# Substitutions in a minibinder for a GntR-type protein

The target is an HTH gntR-type domain-containing protein from Actinomycetes.

Target sequence: MIIYGPWVSIELDATRPKWRQVAEILRARIADGTYPPGSRIPAVVTLSAEFGIALVTAQKVTRALRDEGLIRTEIGMGSYVTGLPPR

Starting minibinder: GDEVVDILLAILERLMASDDEAEDEAIIQEIADVLPGAPDNAQEQLSRTYSPGFVGELFYRFRQRQ

Predicted structure:
Amino acid sequence: MIIYGPWVSIELDATRPKWRQVAEILRARIADGTYPPGSRIPAVVTLSAEFGIALVTAQKVTRALRDEGLIRTEIGMGSYVTGLPPR
Amino acid sequence: GDEVVDILLAILERLMASDDEAEDEAIIQEIADVLPGAPDNAQEQLSRTYSPGFVGELFYRFRQRQ
């Protein structure tokens, strides 16, 4: 666990759409292995609570990541990082 | 069948593509016009595409106003 290193707090720039900034943060977490391939990302309600954003805003985040192919949604299970080969 | 669910999905897809919070409000109001015709299982059907928490809030909010 990082004890508040370079990510001491999540600060959003009020001059840009919040959902774009949160999407950038989640892309970085996927890219650096914080969310490894096949792992589950936080649910929309958890993202809303973590970043202090509306549910519609958090839904836009997960939709953008899905459109980019970075995550896929399993009905009843959640959203998962792509990148594992089909079995 | 479920033509109303397909209409709701199309509206929600436009909402997801929006970068403009004022436009978001207008799109959300379109949901209110369509929602009365939705089948009883529409919430479950929409939850296959969108988060259950988000969908649940939409249905709760608009059904309270209706």

Every structure and binding effect described here comes from computational prediction, not from experiment.

## Step 1: S51→F

Binder loop residue S51 rests against the target's V44 and makes a backbone hydrogen bond with its Q59. What does phenylalanine do here?

Result: The substitution is predicted to weaken binding, so the starting design remains the baseline. F51 touches target V44 and T73 but loses the Q59 bond, perhaps because the bulky ring displaces the loop.

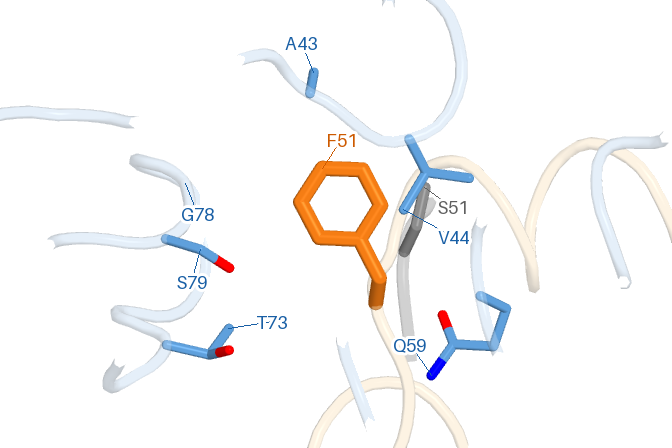
S51→F near target V44, Q59 and T73, with the old side chain gray, the new one orange and target residues blue. Each close-up shows one of several predicted models, with close polar atoms joined by dashes; only those that persist from model to model count as bonds in the text.

## Step 2: E13→A/D24→E/Y50→D

The binder's E13 (helix 1) and D24 (helix 2) form salt bridges with target R63 and K60, while its loop residue Y50 leans on target Q59. What if all three change?

Result: A large predicted loss, and the baseline stays. The variant has no reliable placement on the target. Removing the charge facing R63 and the ring facing Q59 could both contribute.

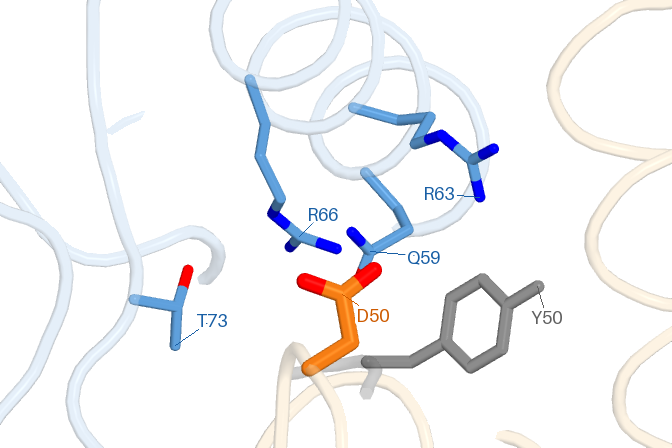
Y50→D overlaid on the baseline pose, near target Q59, R63 and R66.

## Step 3: M16→W/D24→E/Y50→H

M16, on binder helix 1, lies against target Q59 and K60, the respective partners of binder Y50 and D24. How does this patch take tryptophan, histidine and a longer acid?

Result: The modelled interaction gets much weaker, and the set is dropped. The pose is uncertain, though rigid tryptophan may fit poorly where flexible methionine sat.

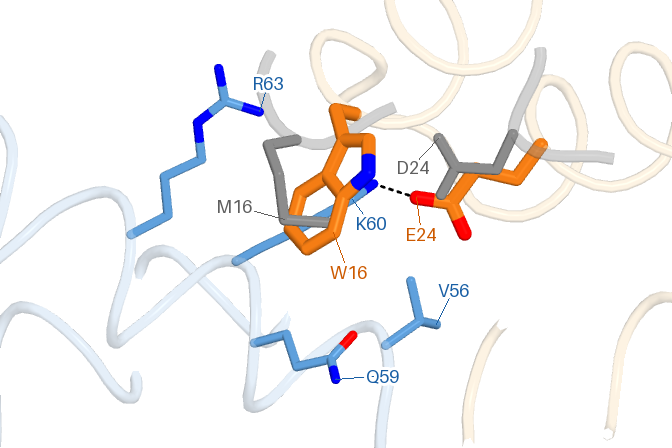
M16→W and D24→E beside target V56, Q59 and K60.

## Step 4: P36→A

P36, on binder helix 2, makes no lasting contact with the target. Does alanine make a difference?

Result: The change is predicted to be advantageous and joins the baseline. A36 has no stable target partner either, so contacts don't explain the gain. Alanine generally suits helices better than proline and may support the fold.

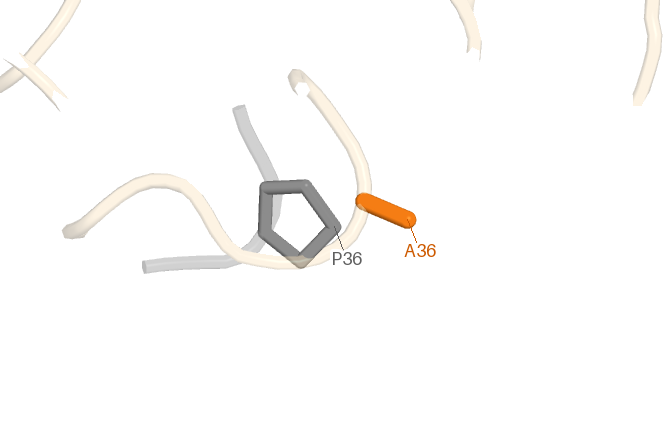
P36→A, with no target residue close enough to draw.

## Step 5: E21→A

In this baseline, E21 on binder helix 2 forms a salt bridge with target K18. What happens when it is trimmed to alanine?

Result: Binding is predicted to weaken, so E21 stays. A21 keeps no consistent contact, suggesting that the charge pair with this lysine is useful.

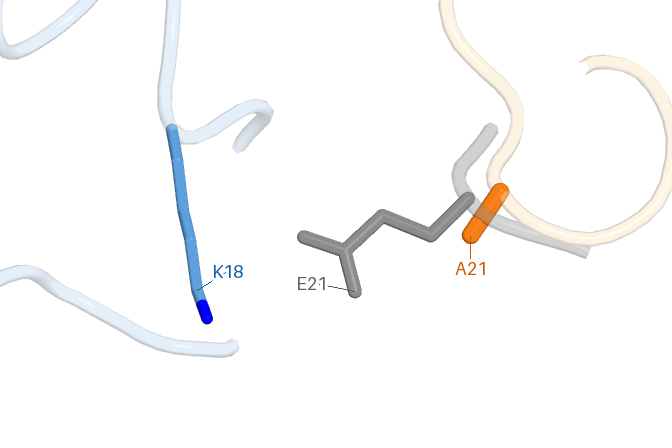
E21→A beside target K18.

## Step 6: E13→W/L15→K/E21→D

Binder E13 and E21 pair with target R63 and K18, and L15 on binder helix 1 sits against target V56. What comes of a ring, a positive charge and a shorter acid?

Result: The trio is predicted to be severely damaging and is discarded. No dependable pose emerges. Plausibly, tryptophan forfeits a salt bridge while lysine suits the nonpolar V56 poorly.

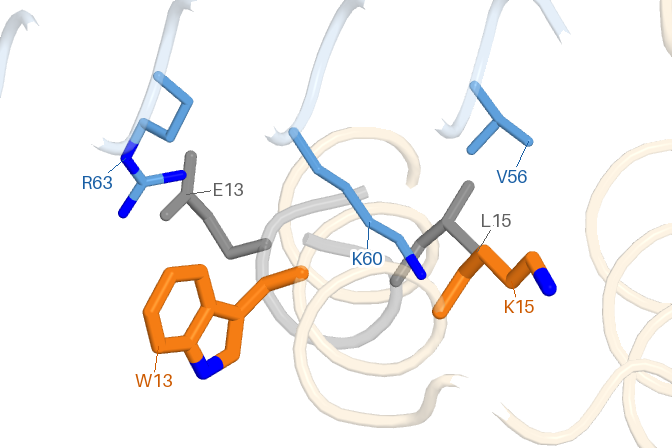
E13→W and L15→K overlaid on the baseline pose, with target V56, K60 and R63.

## Step 7: L15→E/Y50→L/F54→L

F54, on binder helix 4, covers target L55, V56 and Q59, the last two also touched by binder L15 and Y50. How do an acid and two leucines compare?

Result: They are predicted to destabilize the complex greatly, and none is kept. The geometry is unresolved, but adding charge and removing rings probably spoils the nonpolar fit.

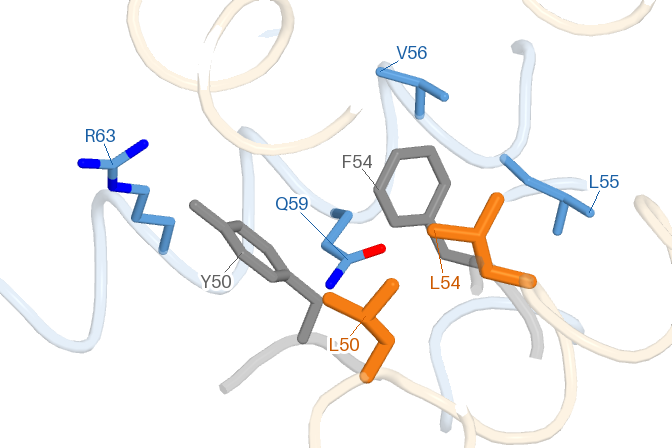
F54→L and Y50→L near target L55, V56 and Q59.

## Step 8: L35→I

L35, on binder helix 2, has no regular target partner. Does swapping it for its isomer matter?

Result: A predicted loss, so leucine remains. I35 also lacks lasting target contacts, leaving the cause unclear. Isoleucine branches closer to the backbone, which may suit this helix less well.

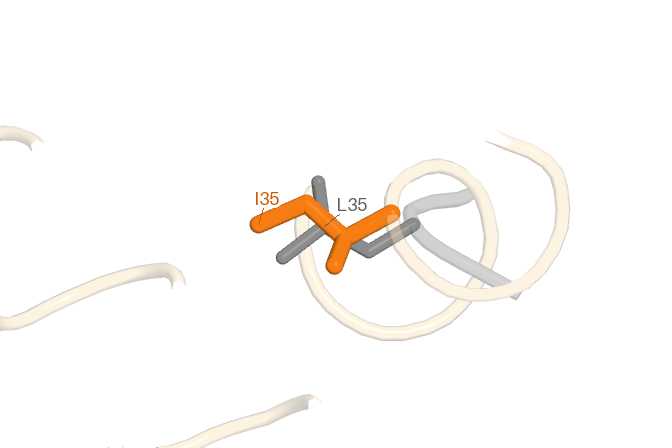
L35→I, with no target residue within drawing range.

## Step 9: L15→W/E21→Q/Y50→S

Binder L15, E21 and Y50 meet target V56, K18 and Q59, respectively. What if the first grows, the second turns neutral and the third shrinks?

Result: The modelled interaction gets far weaker, and the baseline holds. Without a trustworthy pose, crowding at V56, a lost charge pair and reduced cover over Q59 all remain possible causes.

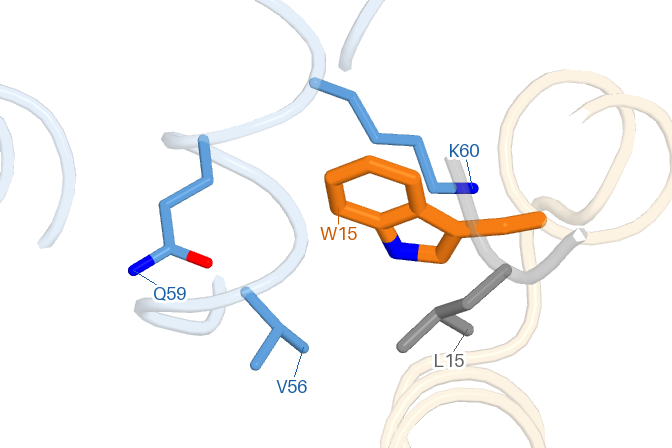
L15→W beside target V56, Q59 and K60.

## Step 10: S18→Q/D24→Q/S51→N

Binder loop residue S18 makes backbone hydrogen bonds with target W19 and K60. The binder's D24 also pairs with K60, and its S51 meets target V44 and Q59. How do three amides fare?

Result: Binding is predicted to weaken sharply, and the variant is set aside. Its position is uncertain. Neutralizing D24 removes the charge partner for K60, and larger side chains may strain the loops.

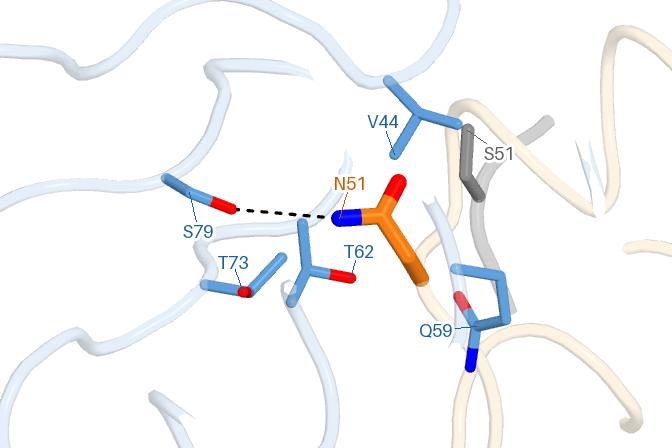
S51→N near target V44, Q59 and T62.

## Step 11: E13→W/E21→Q/I28→W

I28, on binder helix 2, only grazes target V56, while binder E13 and E21 bridge to target R63 and K18. What does trading charge for aromatic surface do?

Result: The predicted loss is large, and nothing carries forward. The binder cannot be placed with confidence. Losing two salt bridges is a likely factor, though added bulk could matter too.

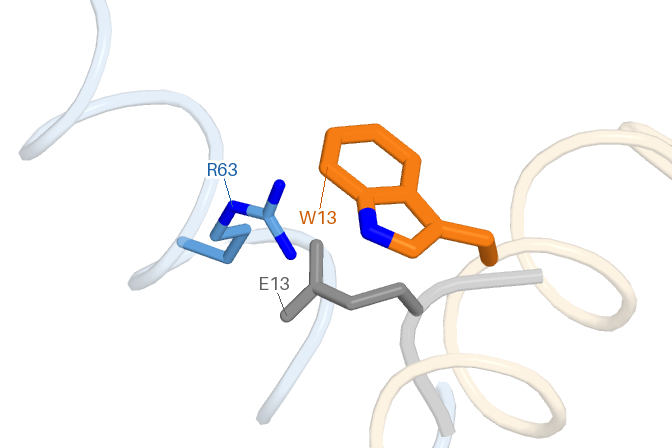
E13→W overlaid on the baseline pose beside target R63.

## Step 12: L15→V/S18→A/S51→A

Binder L15 touches target V56, binder S18 bonds to target W19 and K60, and binder S51 meets target V44 and Q59. What if each gets smaller?

Result: The set is predicted to be damaging and is not adopted. V15 and A18 make backbone hydrogen bonds with K60, and A51 with Q59, but the V56, W19 and V44 contacts disappear. A looser fit may explain the loss, with no single substitution identifiable as the cause.

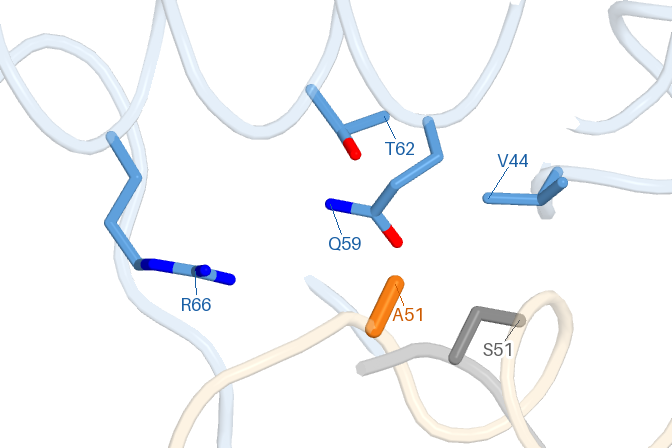
S51→A with target V44, Q59, T62 and R66.

## Step 13: Q29→D/E44→R/S51→A

Binder Q29 (helix 2) and E44 (helix 3) have no persistent target contacts. What happens when they change along with binder S51, the neighbor of target V44 and Q59?

Result: The combination is predicted to strengthen binding and becomes the baseline. A51 retains both contacts, so the serine hydroxyl appears dispensable. D29 and R44 gain no stable partners, and the contacts don't reveal which substitution helps.

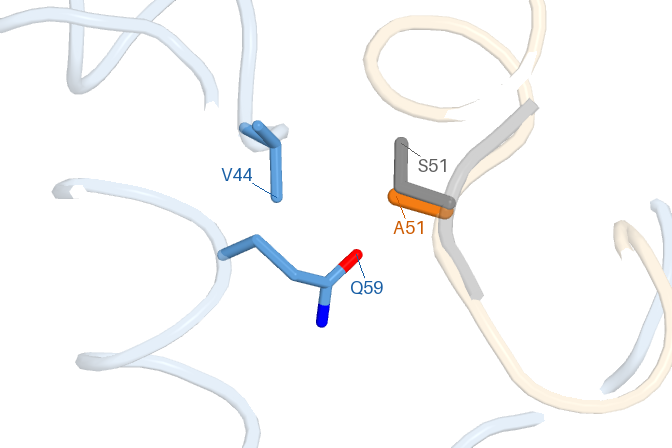
S51→A beside target V44 and Q59.

## Step 14: L15→F/D24→S/R48→M

Binder L15 now touches target V56 and makes a backbone hydrogen bond with target K60, the partner of binder D24. R48, on binder helix 3, rests on target I75. What follows from adding a ring and removing two charges?

Result: The complex is predicted to be strongly destabilized, leaving the baseline unchanged. No clear pose is found. Serine cannot replace the salt bridge, and phenylalanine may crowd V56.

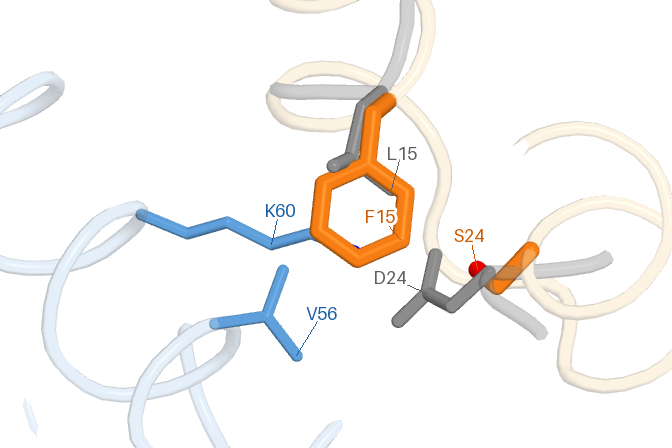
L15→F and D24→S overlaid on the baseline pose, with target V56 and K60.

## Step 15: A32→V/D40→P/Y60→R

Binder A32 (helix 2), D40 (a loop) and Y60 (helix 4) all lack sustained target contacts. Does changing them affect the complex?

Result: A predicted gain, and all three enter the baseline. None acquires a lasting contact, so the effect is presumably indirect. Valine might improve internal packing, or proline might stiffen the loop.

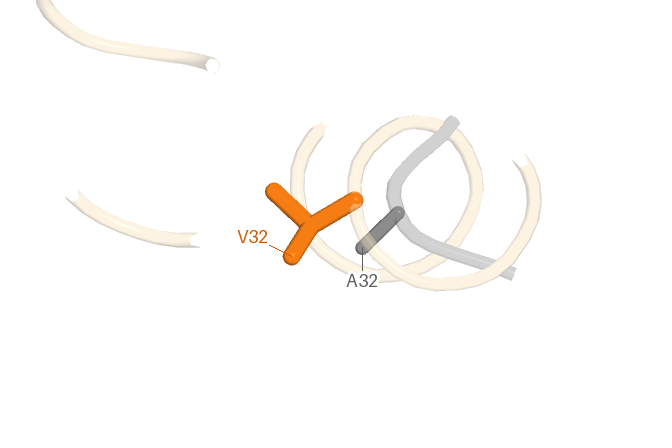
A32→V, with no target residue near enough to show.

## Step 16: L15→Y/M16→T/D19→E

Binder loop residue D19 touches the target's P17, hydrogen-bonds to its W19 and forms a salt bridge with its R20. Binder L15 and M16 together cover target V56, Q59 and K60. What does reshaping this stretch do?

Result: The modelled interaction gets much weaker, and the substitutions are dropped. The arrangement is uncertain. Glutamate keeps the charge but may overreach, while tyrosine and threonine may fit the target helix poorly.

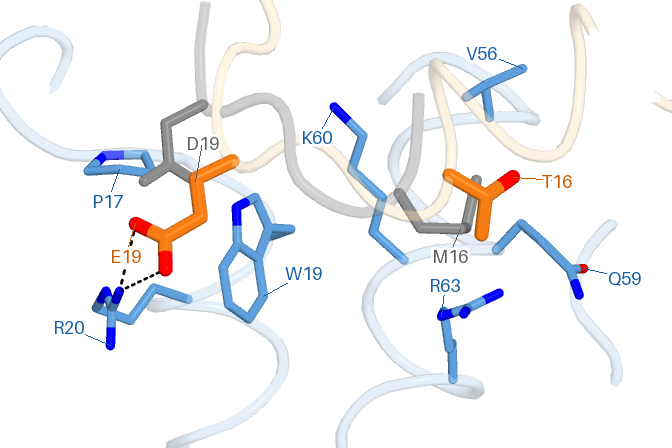
D19→E and M16→T near target P17, W19, R20, Q59 and K60.

## Step 17: R48→K/A51→G/F54→V

Binder R48 now just brushes target I75, binder A51 meets target V44 and Q59, and binder F54 spans target L55, V56 and Q59. How do smaller side chains perform?

Result: They are predicted to be highly damaging, and the baseline stands. V54 keeps the same partners, but K48 loses I75 and G51 only skims Q59. Binder I28 and Y50 also lose their contacts with target V56 and Q59, suggesting a wider loosening.

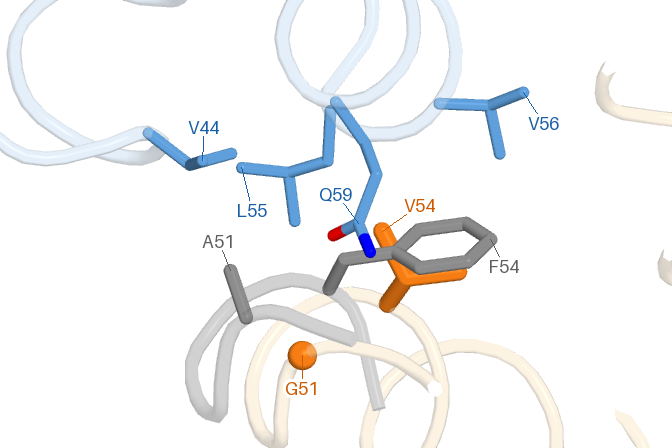
F54→V and A51→G with target V44, L55, V56 and Q59.

## The final design

The best design comes from step 15 and carries Q29→D/A32→V/P36→A/D40→P/E44→R/S51→A/Y60→R. It is predicted to bind far more strongly than the starting design, with a confidently modelled interface.

Final sequence: GDEVVDILLAILERLMASDDEAEDEAIIDEIVDVLAGAPPNAQRQLSRTYAPGFVGELFRRFRQRQ

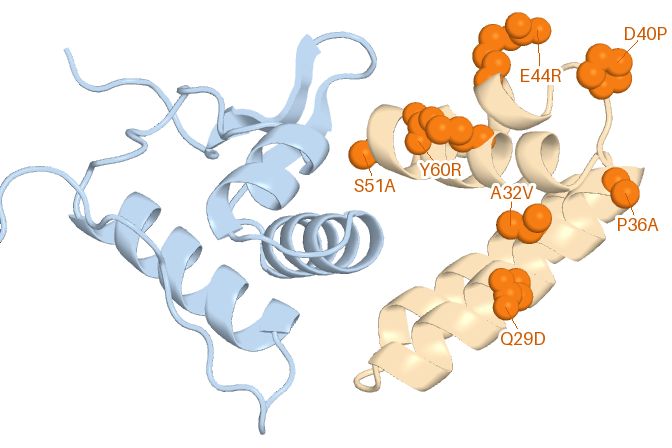
The final complex, with the target pale blue, the binder pale orange and substituted side chains as orange spheres.

## What this target wants

The predictions favor acidic binder residues facing the target's positive charges: E13 for target R63, D19 for target R20, E21 for target K18 and D24 for target K60. Only E21 is tested alone.

They also favor nonpolar and aromatic cover over target L55, V56, Q59 and K60, supplied by binder L15, M16, I28, Y50 and F54, with E57 alongside. Small binder loop residues, serine at 18 and alanine or serine at 51, appear to suit the backbone hydrogen bonds with target K60 and Q59.

The predictions argue against removing the interface acids, putting a bulky ring at binder position 51, or replacing several contact residues at once. They favor preserving this interface and exploring outside it, as with P36→A, although L35→I shows that even a conservative substitution there can bring a predicted loss.